# Side-chain swaps in a nanobody against a bacterial DUF4878 protein

The target was a bacterial protein containing DUF4878, a domain of unknown function; the sequence used may represent only one domain.

Target sequence: MKTRGLISRQVGSYGAATVLSVLTLAVFAYSKDTGPESTVRRYHQSIIDGEISDLAKVTIGTDGAQEQLRMIVTGALRQSEGVTLGRVRQDGREAYADVVYVLPGGRGMTTLRFMVRKPNLKWKIDSEGTLRLLSRMNQFE

Starting nanobody: EVQLVESGGGLVQTGDSLRLSCAASGSTNFPFNMAWFRQAPGKQRELVARVSLLGITKYADFAKVRFTISRDTAKQTVYLQMSSLRPEDTAVYYCAVSDPFGDYWGQGTQVTVSS

The site comprised helical stretches at target residues 65–79 and 128–135, strand residues Thr110 and Leu112, loop residue Leu103, and the tail from Asn138 to Glu141. The nanobody reached it with all three binding loops (CDR1–3) and part of its framework. Numbering is sequential along each chain rather than following an antibody scheme.

All structures and effects on binding were computed, not measured. Each variant was compared with the baseline, the best design up to that point, which changed only where stated.

## 1. Position 33

Threonine in place of CDR1 Asn33 was predicted to weaken binding greatly. Asparagine had hydrogen-bonded to the target backbone at Met137 and Asn138, whereas threonine only rested against the target's Phe140. The binder's Ser98 also lost its bond to Asn138. The shorter, branched side chain probably could not replace the amide's hold on the tail.

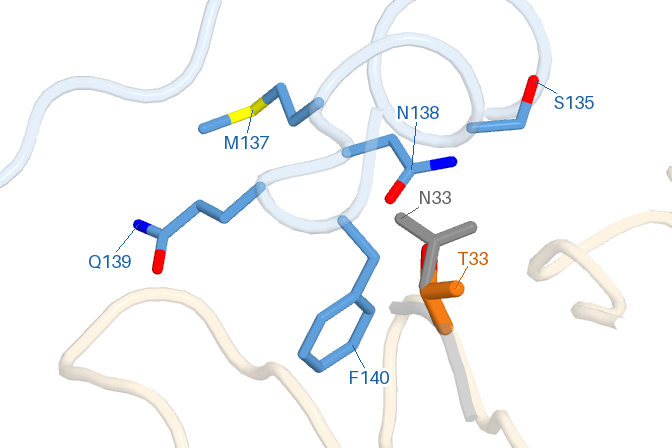
Threonine in place of Asn33 near target Met137, Asn138 and Phe140, with the old side chain gray, the new one orange and target residues blue. Only one of the repeated predictions is pictured each time, with dashes for its possible hydrogen bonds; the description keeps to bonds found in a majority of the models.

## 2. Positions 27, 30, 50 and 53

With threonine in place of Ser27, tyrosine in place of Phe30, lysine in place of Arg50 and arginine in place of Leu53, the variant underperformed badly in silico. It could not be placed reliably on the target. Leu53 in CDR2 had lain against the target's Leu131 and Leu134, and Phe30 in CDR1 against Met71 and Ile72. Charge or added polarity may suit these hydrophobic patches poorly, but no swap was tested alone.

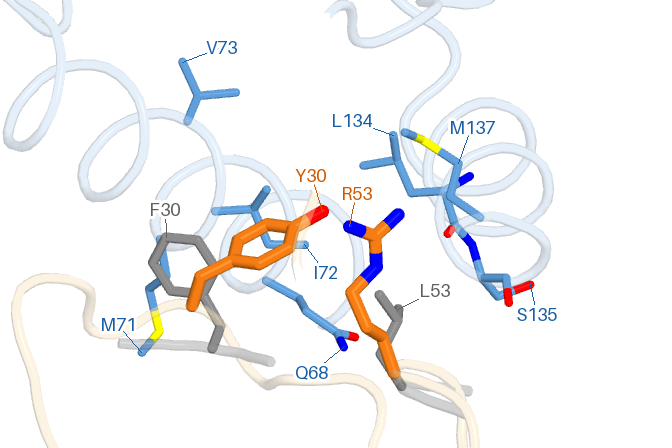
Arginine in place of Leu53 and tyrosine in place of Phe30, overlaid on the earlier pose near target Met71, Ile72 and Leu134.

## 3. Positions 97 and 101

Arginine in place of Val97 and tryptophan in place of Phe101, both in CDR3, sharply reduced predicted binding. No dependable model of the complex emerged. Valine had only grazed the target's Phe140, while phenylalanine had nestled among target Ala76, Gln79, Tyr101, Leu103 and Thr110. Either larger side chain could have caused crowding.

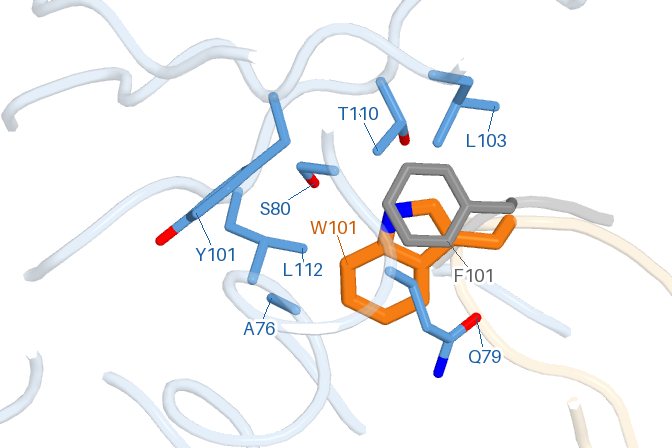
Tryptophan in place of Phe101, with target Ala76, Gln79, Tyr101, Leu103 and Thr110.

## 4. Positions 30 and 33

Threonine in place of Phe30, combined with isoleucine in place of Asn33, was predicted to be very harmful. The binding orientation was uncertain. These CDR1 swaps removed both the ring that had covered target Met71 and Ile72 and the amide that had bonded to the tail, so either could have been responsible.

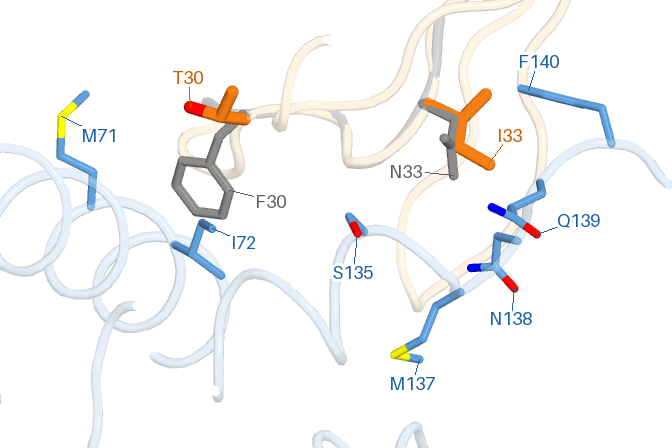
Threonine in place of Phe30 and isoleucine in place of Asn33, overlaid on the earlier pose near target Met71, Ile72 and Asn138.

## 5. Positions 33 and 101

A variant with aspartate in place of Asn33 and tryptophan in place of Phe101 was predicted to bind far worse. Its position on the target was unresolved. Aspartate resembles asparagine in shape but cannot donate hydrogen bonds to backbone carbonyls. That deficit could not be separated from the bulk of tryptophan, which variant 3 had also carried.

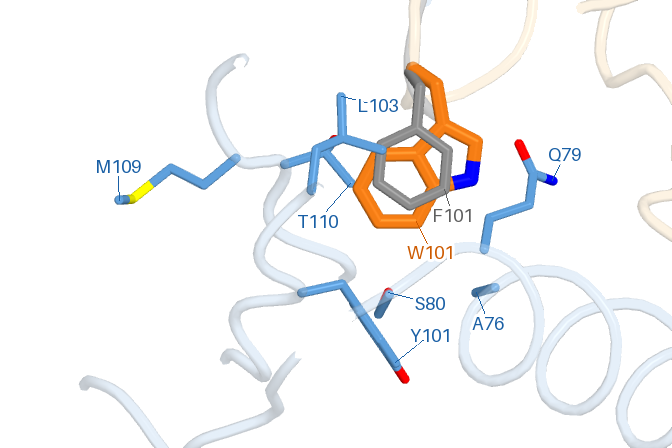
Tryptophan in place of Phe101, overlaid on the earlier pose near target Ala76, Gln79, Leu103 and Thr110.

## 6. Positions 30, 34, 54 and 101

Predicted binding fell steeply with isoleucine in place of each of Phe30, Met34 and Leu54, plus valine in place of Phe101. No trustworthy pose was obtained. Met34 had made little contact, but Leu54 had leaned on target Leu131, Arg132 and Ser135, and both phenylalanines had been in the interface. Since every replacement was hydrophobic, size or branching near the backbone may have been at fault.

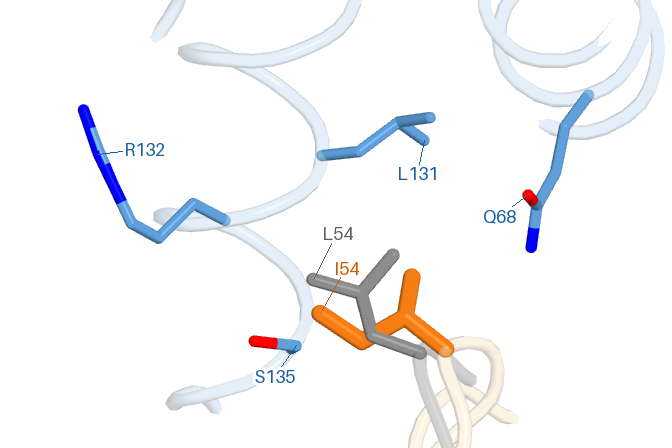
Isoleucine in place of Leu54, overlaid on the earlier pose near target Leu131, Arg132 and Ser135.

## 7. Positions 28 and 103

The variant with proline in place of Thr28 and serine in place of Asp103 outperformed the baseline in silico. Proline settled against the target's Gln79, which threonine had only brushed, and may have stiffened CDR1. In CDR3, serine kept aspartate's contact with target Phe140 while removing a charge beside that ring. The binder's Phe101 lost contact with target Tyr101. The swaps' contributions were not separable, and both entered the new baseline.

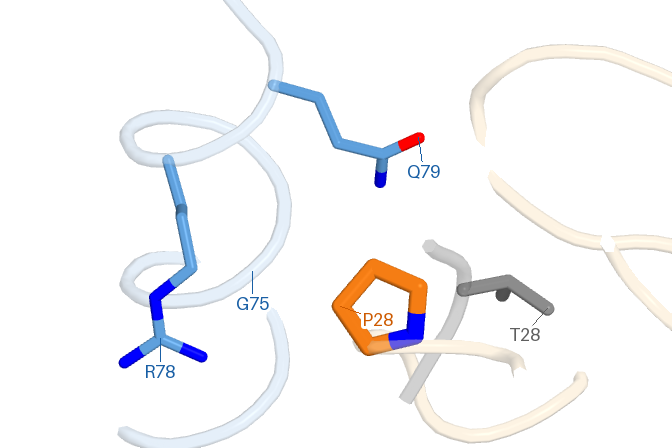
Proline in place of Thr28, with target Gly75, Arg78 and Gln79.

## 8. Position 54

Tyrosine in place of CDR2 Leu54 was predicted to weaken binding. It hydrogen-bonded to the target's Arg132 but gave up leucine's packing against Leu131 and Ser135. An exposed hydrogen bond competes with water and apparently did not make up for the lost packing.

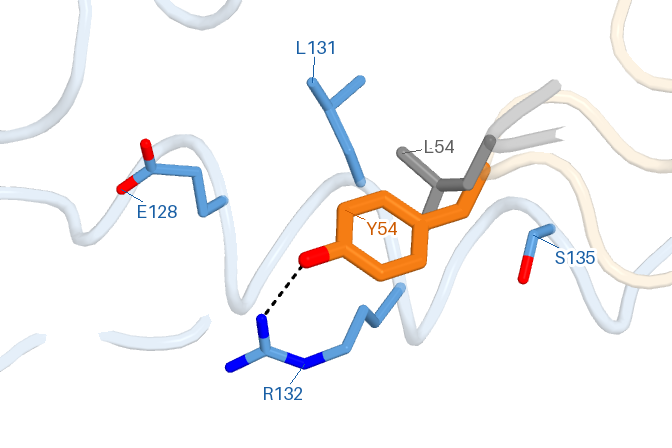
Tyrosine in place of Leu54, with target Glu128, Leu131, Arg132 and Ser135.

## 9. Position 28

Valine in place of Pro28 greatly reduced predicted binding. The contact with target Gln79 disappeared, and valine found no stable partner. The binder's Asn29 and Arg50 also lost packing against target Gly75 and Gln139, respectively. These wider losses suggested that proline helped set the loop's shape, as neither valine nor the original threonine restrains the backbone as tightly.

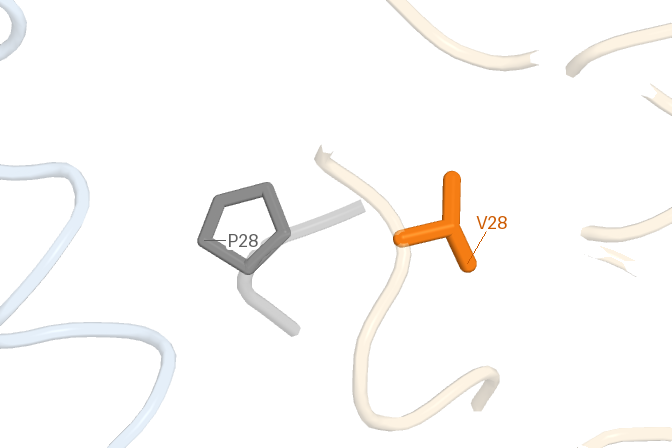
Valine in place of Pro28, with the old binder overlaid on the new pose and no target residue near enough to draw.

## 10. Position 98

Isoleucine in place of CDR3 Ser98 was predicted to be severely harmful. The model gave no convincing placement. Serine had hydrogen-bonded to the target backbone at Asn138 and lain against Phe140. Isoleucine cannot make that side-chain bond and was probably too bulky so close to the tail.

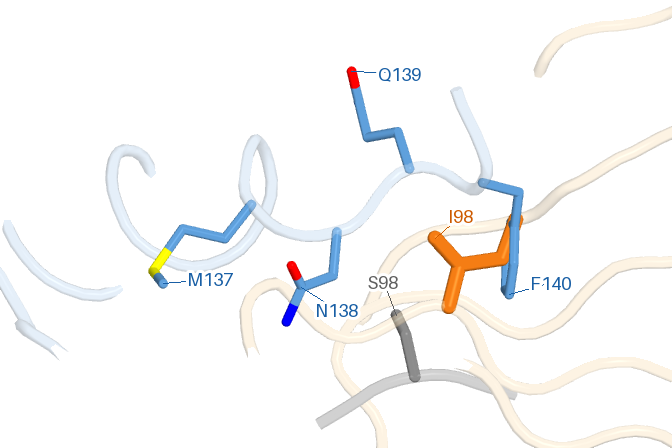
Isoleucine in place of Ser98, overlaid on the earlier pose near target Asn138 and Phe140.

## 11. Position 32

Leucine in place of CDR1 Phe32 improved predicted binding. It kept the contacts with target Ile72 and Met137 but lost those with Leu112 and Leu134, while the binder's Phe101 regained target Tyr101. The contacts did not clearly explain the gain, although a smaller hydrophobic group may have fitted more easily. This variant became the baseline.

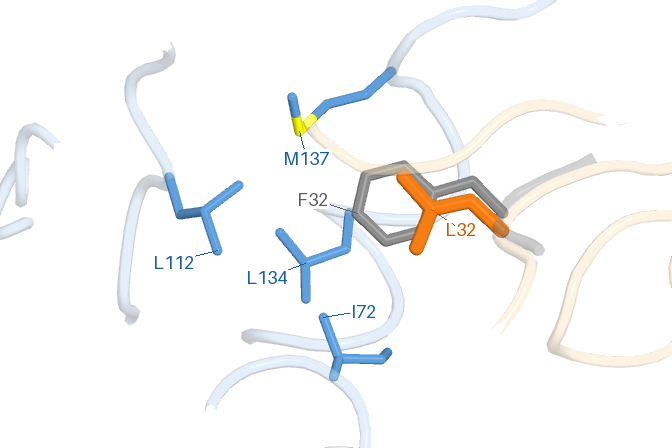
Leucine in place of Phe32, with target Ile72, Leu112, Leu134 and Met137.

## 12. Positions 29, 30, 58 and 100

Together, valine in place of Asn29, leucine in place of Phe30, aspartate in place of Lys58 and isoleucine in place of Pro100 were predicted to strengthen binding. In CDR3, isoleucine kept proline's contact with target Leu112 and backbone hydrogen bond to Thr110, and also reached Ala76. Leu30 preserved the packing against target Gln68, Met71 and Ile72. Val29 stayed on target Gly75 but lost asparagine's bonds to Ala76 and Gln79, and position 58 remained peripheral.

Nearby, the binder's Leu32 shifted from target Ile72 and Met137 to Leu134 and Asn138, and its Asn33 traded a bond to Met137 for bonding to Ser135. Better hydrophobic fit was a plausible cause, though no single swap could be credited. All four were carried forward.

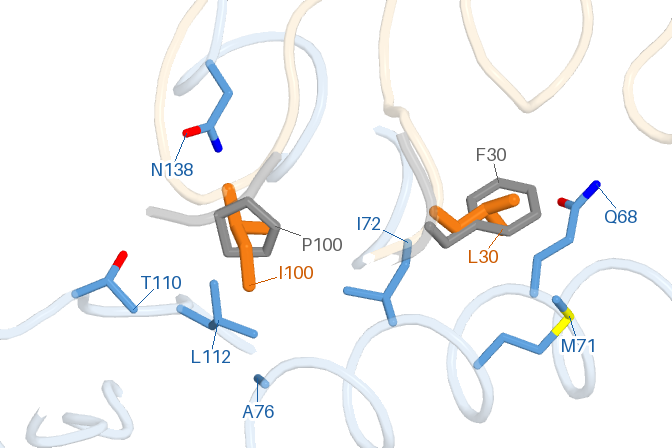
Isoleucine in place of Pro100 and leucine in place of Phe30, with target Met71, Ile72, Ala76, Thr110 and Leu112.

## 13. Positions 100 and 101

With threonine in place of Ile100 and histidine in place of Phe101, the variant underperformed by a wide margin in silico. Its pose was unreliable. The original CDR3 pair had covered target Ala76, Gln79, Leu103, Thr110 and Leu112, a largely nonpolar surface that probably offered little to more polar side chains.

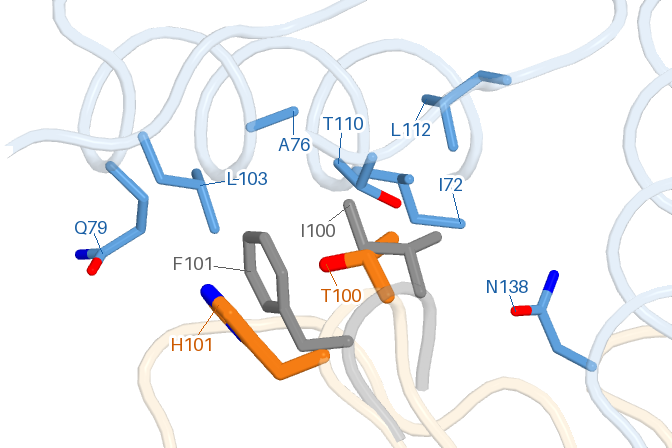
Threonine in place of Ile100 and histidine in place of Phe101, overlaid on the earlier pose near target Ala76, Leu103 and Leu112.

## 14. Positions 33 and 50

Alanine in place of Asn33 and glutamate in place of Arg50 left predicted binding much reduced. Both still touched the target's Phe140, but asparagine's hydrogen bonds to Ser135 and Asn138 and arginine's to Gln139 were gone. As in variant 1, the binder's Ser98 also lost its bond to Asn138. Packing alone seemed insufficient to hold the tail.

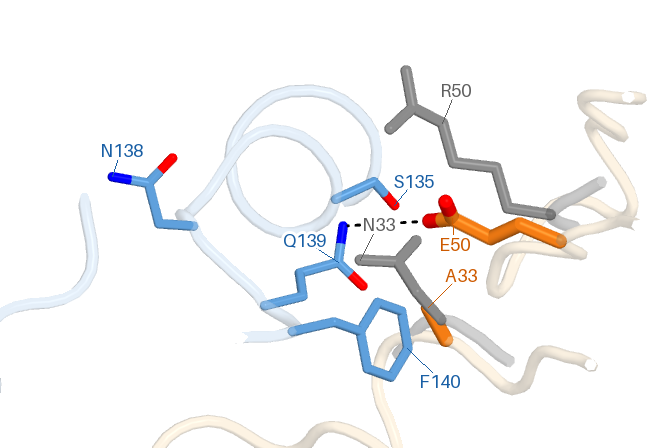
Alanine in place of Asn33 and glutamate in place of Arg50, with target Ser135, Asn138, Gln139 and Phe140.

## 15. Positions 32, 35, 56 and 101

A variant with glycine in place of Leu32, methionine in place of Ala35, glutamine in place of Ile56 and leucine in place of Phe101 was predicted to bind much worse. No consistent arrangement was found. Glycine removed a side chain that had met target Leu134, and methionine may have crowded Phe140. The other swaps altered residues lying against target Arg132 and Leu103, leaving the cause unresolved.

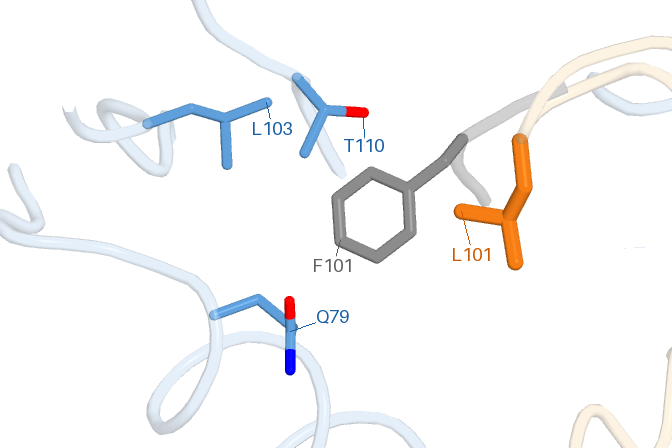
Leucine in place of Phe101, overlaid on the earlier pose near target Gln79, Leu103 and Thr110.

## Final design and target preferences

Variant 12 was the best overall, with a confidently modelled interface and far better predicted binding than the starting nanobody. It carried Pro28, Val29, Leu30, Leu32, Asp58, Ile100 and Ser103.

Final sequence: EVQLVESGGGLVQTGDSLRLSCAASGSPVLPLNMAWFRQAPGKQRELVARVSLLGITDYADFAKVRFTISRDTAKQTVYLQMSSLRPEDTAVYYCAVSDIFGSYWGQGTQVTVSS

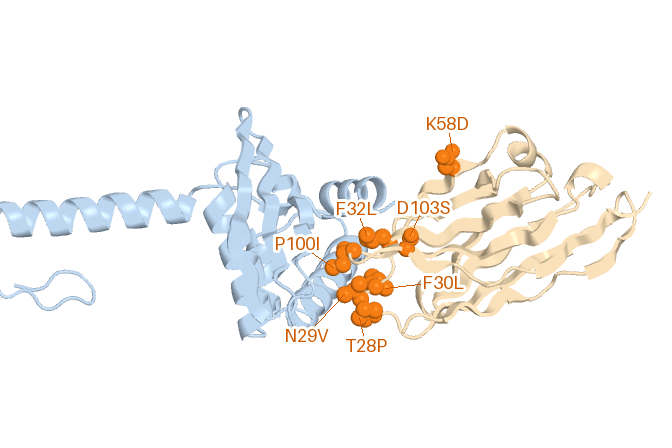
The final complex, with the target pale blue, the binder pale orange and side chains differing from the start as orange spheres.

At the target's tail, the predictions favored precise hydrogen bonding: an amide at binder position 33, a small hydroxyl at 98 and, less certainly, arginine at 50. Target Phe140 was surrounded by these residues and by the binder's Ala35, Phe37, Ala96, Ser103 and Trp105.

Along the helices and strand, they favored hydrophobic side chains of suitable shape. Single swaps supported proline at binder position 28 and leucine at 32 and 54. Leu30, Ile100 and Phe101 also carried the interface, but were tested only in combinations; every variant that replaced Phe101 fared far worse in silico.

The predictions argued against removing the hydrogen-bonding groups that held the tail, adding bulk at position 98, or trading hydrophobic packing for an exposed hydrogen bond. More tentatively, they disfavored polar replacements at positions 30, 53, 100 and 101.